# Varying a minibinder against a VapC family toxin

The target was a bacterial VapC family toxin from a type II toxin-antitoxin system.

Target sequence: MIILDTHTLIWFIMNDVKLSNNAKKLVVSSEAVFVSVATLWEIAIKMSIGKLSLDGDFDDLFPAQLLANELKVLPIHVDHLSQVSQLPLHHRDPFDRLIIAQGMVENMPIISRDAAFDAYPVKRIW

Starting binder: SLEGLTLRQLFKIVNQVAVELRRRKKSGKKLSKKEIKENKEMKKLALKALEIYKEKGGPEIVYKKYKKILEAN

Folding the sequences together gives this model.
Amino acid sequence: MIILDTHTLIWFIMNDVKLSNNAKKLVVSSEAVFVSVATLWEIAIKMSIGKLSLDGDFDDLFPAQLLANELKVLPIHVDHLSQVSQLPLHHRDPFDRLIIAQGMVENMPIISRDAAFDAYPVKRIW
Amino acid sequence: SLEGLTLRQLFKIVNQVAVELRRRKKSGKKLSKKEIKENKEMKKLALKALEIYKEKGGPEIVYKKYKKILEAN
């Protein structure tokens, strides 16, 4: 089981060359691929404030892409939030901190290009 | 062969073509004769992958949405 960070999901959906070949293979071939509610929330916020522009509205892209790619939505549980509250401040992005906490609590590798994740006791793959 | 691919692998083909067709259209530039031929070949492959996706149990709402996208471009 693996979790995608926000950029990984966006680059996968948009067929962006920034997505590594290893990450692309893992997303396509893994039995269970998760996307956090935190990622979907971040995308929705950034689109609403004009900081992220995708080809289509949120409703047009994400229900179809989640279904078509068999991506599982990982809800936010109180124990994920408890873990966030204890995270050292190596990484300040609140969405990434929650994804890191979920990877730690659920014992799932995170597919992320961001080497800053390596400061935490979580497995990062790229 | 496409018949041996998983739903995710089939949809990846469909989505890659859909994204590329949209990118070429949004560029606003006239397509070369080579690009026009490539678009037709990519569209044929994506539509075939989408039909197999449907046959293997891919969600109907995804099938209908991407069929419209591919046929419109």

All structures and effects of sequence changes were inferred from computer predictions, and none was measured.

## Helix 3 and the start of helix 1

We began in the binder's helix 3 with K65Y: a worse binder, by prediction. The swap traded a positive lysine for an aromatic ring. The model could not place the binder reliably with either, so no contact explained the drop, and the starting sequence remained our working design.

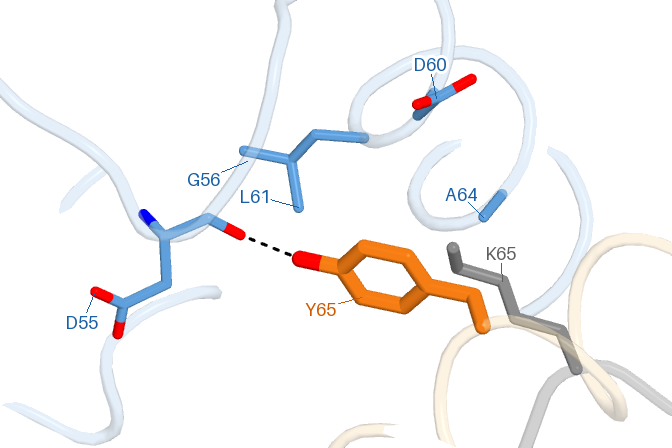
K65Y with the target's D55, D60 and A64, showing the old side chain in gray, the new one in orange and target residues in blue. Each close-up shows one of several predicted models, with close polar atoms joined by dashes; the text follows the consensus of the predictions, so the two can differ.

The predicted affinity of the R8H variant, set against the working design, came out behind. This put a shorter, mostly neutral ring in place of an arginine in helix 1. The binder's position was still uncertain, leaving us no structural explanation, and R8 stayed.

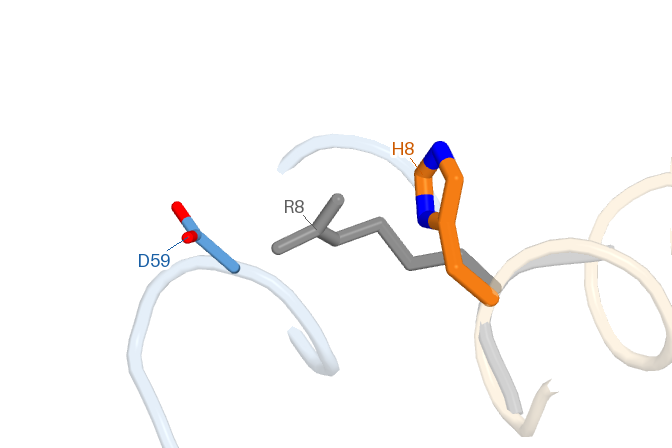
R8H with the target's D59, the old binder laid onto the new pose.

For the binder carrying K65E, the modelled association with the target was disfavored relative to the working design. Reversing the charge brought no dependable pose either. Both an aromatic and an acid had now fared worse than lysine, suggesting that its positive charge might be useful, and K65 stayed too.

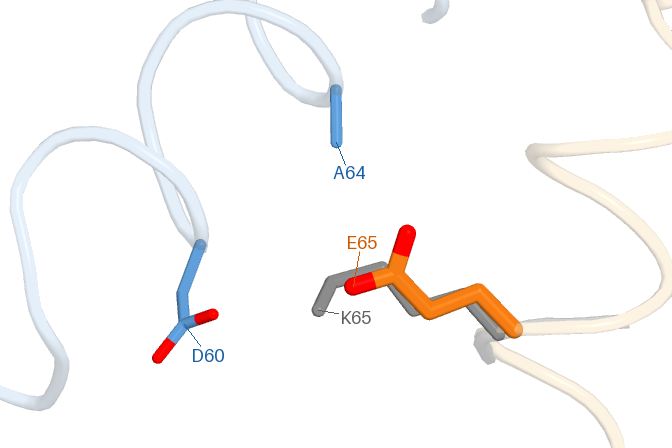
K65E with the target's D60 and A64.

## The middle of helix 1

After K12H, the predicted interface was plausibly far more stable. The binder now settled into a definite position, with H12 resting against the target's F12, K24 and V28. A compact, largely uncharged ring probably suited that phenylalanine and valine, whereas lysine would have brought a positive charge toward the target's own K24. This variant became the working design.

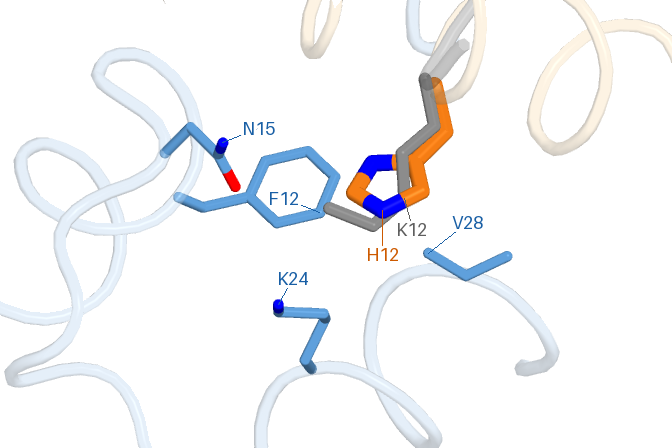
K12H with the target's F12, N15, K24 and V28.

Next came Q16S, and the computed outcome was positive for binding. One turn along from H12, the binder's Q16 had leaned on the target's N15, which the smaller serine only grazed. Why would less contact help? Perhaps glutamine had crowded that target loop, though the contacts alone did not settle it. The working design now carried both K12H and Q16S.

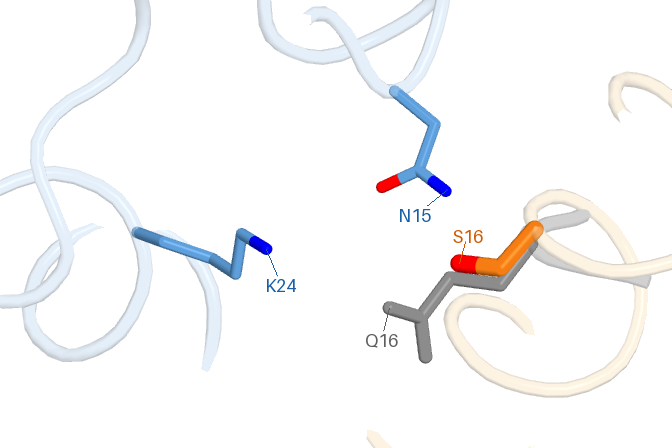
Q16S with the target's N15 and K24.

## Along helices 3 and 1

For I61M, the model expected binding to hold. In helix 3, the binder's I61 had just brushed the target's L67, while the longer, more flexible methionine lay against the target's A64 instead. Exchanging one nonpolar contact for another apparently offered nothing extra, so I61 stayed.

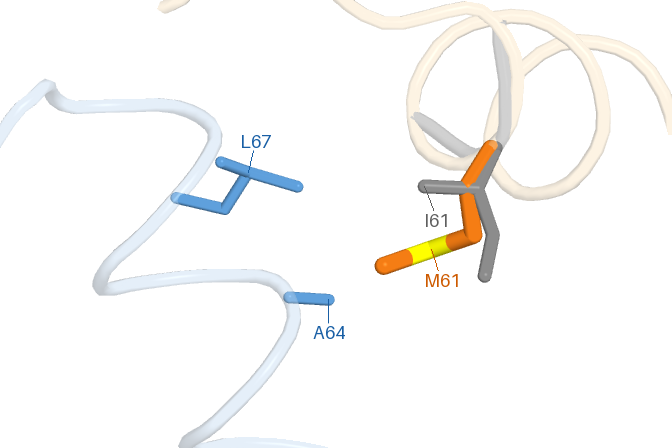
I61M with the target's A64 and L67.

K26R gave no change in predicted binding. Far along helix 1, lysine had formed a salt bridge with D55 in a target loop, and arginine formed the same bridge. Either positive side chain could pair with that acid, and the working design kept its lysine.

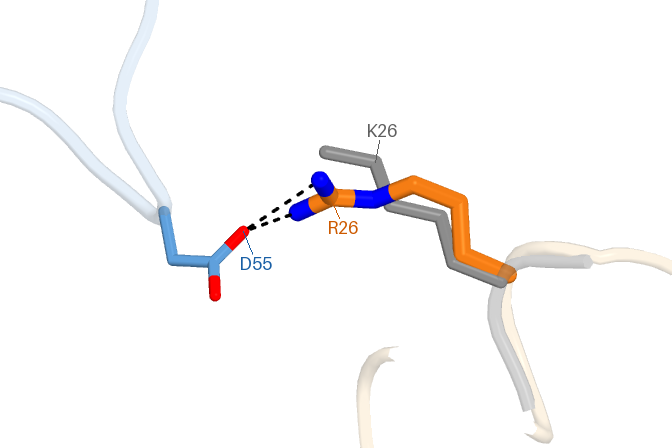
K26R with the target's D55.

The computed affinity of the H12S variant fell behind that of the working design. The binder's histidine had nestled against the target's K24 and V28, and serine scarcely reached them. Taken with the original lysine, this suggested that the site needed enough bulk to fill it, without a long, charged chain. H12 was retained.

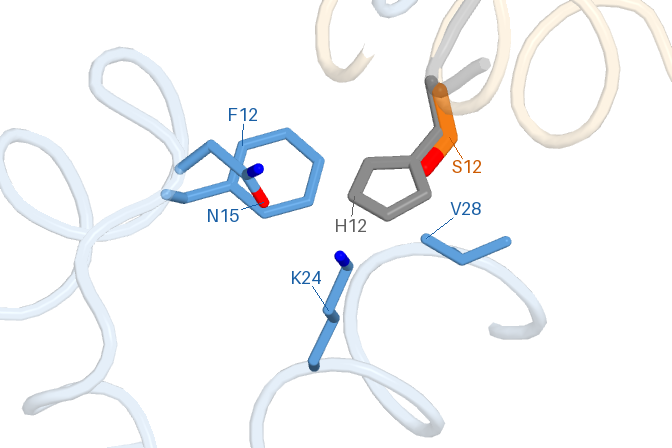
H12S with the target's F12, N15, K24 and V28.

## A binder loop and the flanks of the interface

With S32T, the predicted association was on par with the working design. This position sat in a binder loop, where neither serine nor threonine made lasting contact with the target. The extra methyl group presumably had nothing to meet, and the swap was dropped.

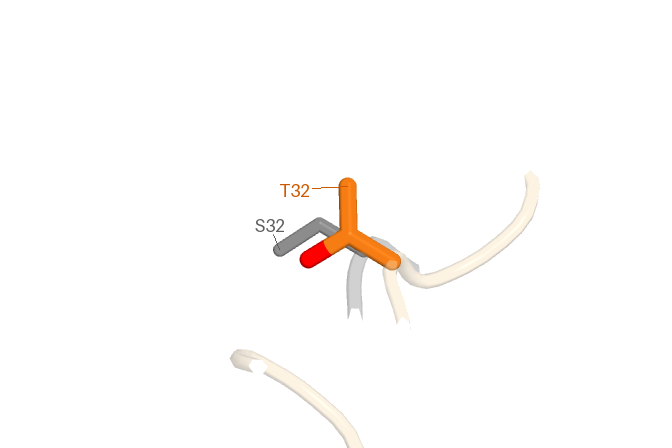
S32T, with no target residue near enough to be drawn.

The modelled interface after R22V was plausibly as stable as before. In helix 1, R22 had lain against the target's D55 and hydrogen-bonded to its backbone, while valine kept no regular contact. Elsewhere, the binder's Y53 gained a hydrogen bond to the backbone of the target's A68. Either that compensated or the arginine had contributed little. The working design kept R22.

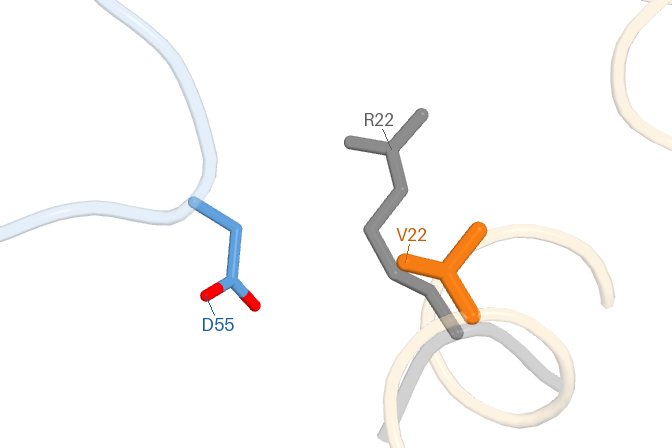
R22V with the target's D55.

When L7S was computed against the working design, the outcome was flat for binding. Early in helix 1, leucine had rested on the target's E70, which serine hardly touched. The binder's neighboring R8 then rearranged: it lost its hydrogen bond to the backbone of the target's N69, gained one to that of V27, and settled against E70 in a salt bridge. These changes may have cancelled out, and L7 stayed.

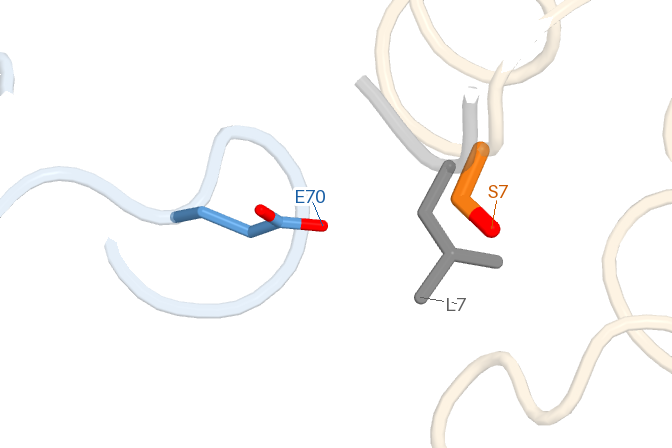
L7S with the target's E70.

For I61L, the model expected binding to stay level. Leucine, like isoleucine, only skimmed the target's L67. With isoleucine, methionine and leucine all faring alike, this helix 3 position seemed indifferent to the shape of its nonpolar side chain. The swap was not carried forward.

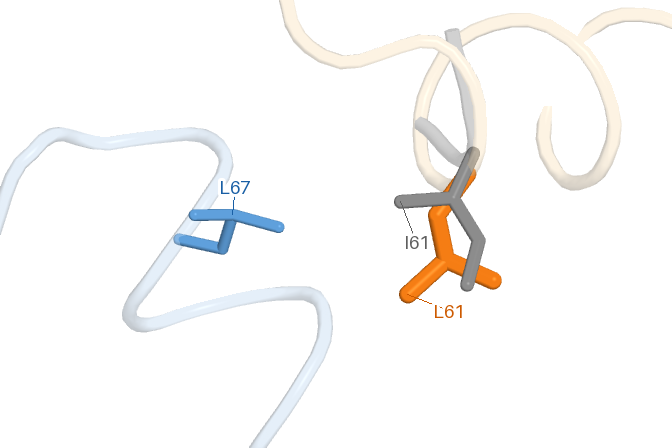
I61L with the target's L67.

## Opposite the target's V28 and A68

Then R8T: a far worse binder, in the prediction. The binder's arginine had stretched across the target's V28 and N69, hydrogen-bonding to the backbones of S30 and N69. Threonine kept only the V28 contact, and the binder's H12 lost its own hold on that valine.

A new hydrogen bond from the binder's S16 to the target's N15 did not rescue the variant. Arginine's reach and several hydrogen-bond donors probably tied together separate stretches of the target, which a short side chain could not do. That also fitted the earlier setback with histidine, and R8 remained.

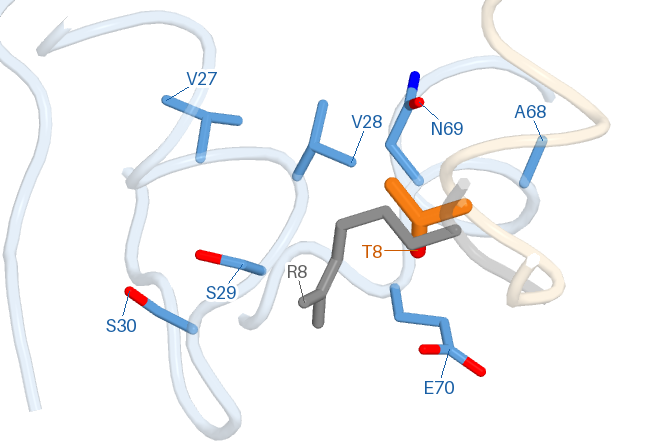
R8T with the target's V27, V28, S30, N69 and E70.

The predicted affinity of the V62M variant came out far behind the working design. From helix 3, valine had sat against the target's L67 and A68. Methionine met A64 and A68 instead, and the binder's K65 lost its packing against A64. The bond from the binder's Y53 to the target's A68 backbone reappeared without making up the loss.

Notice the contrast with binder position 61, where methionine had been tolerated. At 62, the short, branched valine likely fitted closely against the target helix, and a longer chain disturbed that fit. V62 was kept.

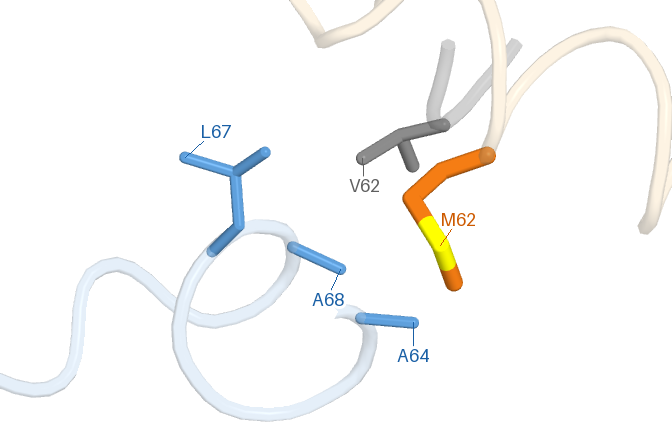
V62M with the target's A64, L67 and A68.

## Opposite the target's D55 and M14

For the binder carrying K26N, the computed association matched the working design. The shorter, neutral asparagine gave up the salt bridge to the target's D55 and found no stable replacement. The bridge therefore seemed to add little, as often happens when charges are exposed to water. The working design was unchanged.

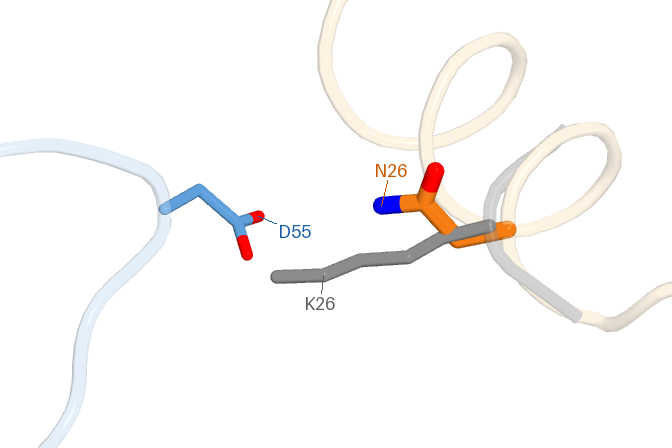
K26N with the target's D55.

After R22D, the predicted interface was plausibly less stable. Arginine's contacts gave way to a negative charge beside the target's equally negative D55, and the binder's V19 came away from the target's M14. There were gains too: the binder's R8 reached the target's V33, and its Y53 bonded to the target's A68 backbone. Since valine had been tolerated at 22, repulsion was a likelier cause than the missing arginine. The swap was discarded.

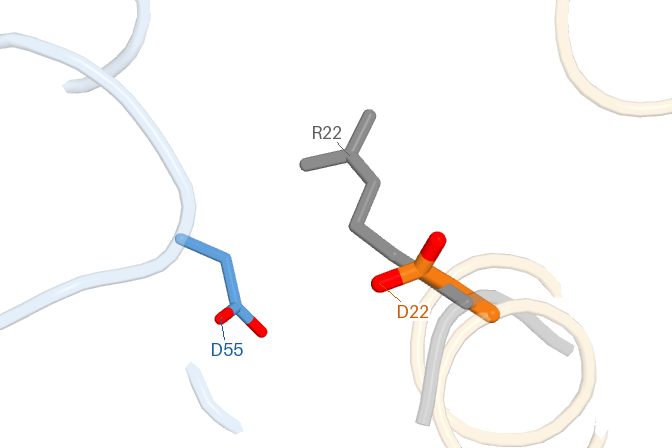
R22D with the target's D55.

For V19F, the computed outcome was strongly negative for binding. Both valine and phenylalanine, in helix 1, lay against the target's M14, but with the ring present the binder's R22 stopped packing against the target's D55. The binder's R8 and Y53 gained hydrogen bonds to the target backbone at V27 and A68, respectively. These shifts did not readily explain so large a drop, though the bulky ring may have pushed the helix out of place. V19 stayed.

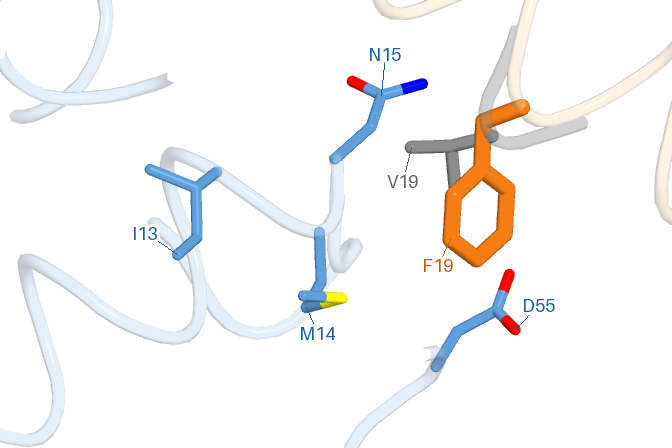
V19F with the target's I13, M14, N15 and D55.

## The interface as a whole

The best design carried K12H and Q16S. It was predicted to bind far better than the start, with moderate confidence in the modelled interface.

Final binder: SLEGLTLRQLFHIVNSVAVELRRRKKSGKKLSKKEIKENKEMKKLALKALEIYKEKGGPEIVYKKYKKILEAN

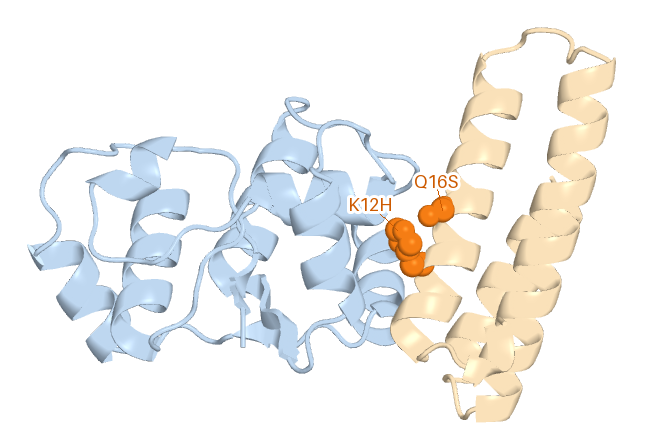
The whole final complex, with the target in pale blue, the binder in pale orange and side chains that differ from the start as orange spheres.

So what did this target want? On binder helix 1, the predictions favored a long hydrogen-bond donor, arginine, at 8, reaching the target backbone at S30 and N69. They favored a histidine ring at 12 against the target's K24 and V28, a small serine at 16 beside its N15, and a compact valine at 19 on its M14. On binder helix 3, they favored valine at 62 against the target's L67 and A68. Lysine at 65 ended up in a salt bridge with the target's D60, although its alternatives were tried only before a pose emerged.

The binder's Q9, F11, N15, P59 and Y66 also touched the target but were never varied, while positions 7, 26, 32 and 61 tolerated the swaps tried. What the predictions disfavored was shortening the binder's side chains at 8 or 12, enlarging the valines at 19 or 62, giving up the positive charge at 65, and placing an acid at 22 beside the target's D55.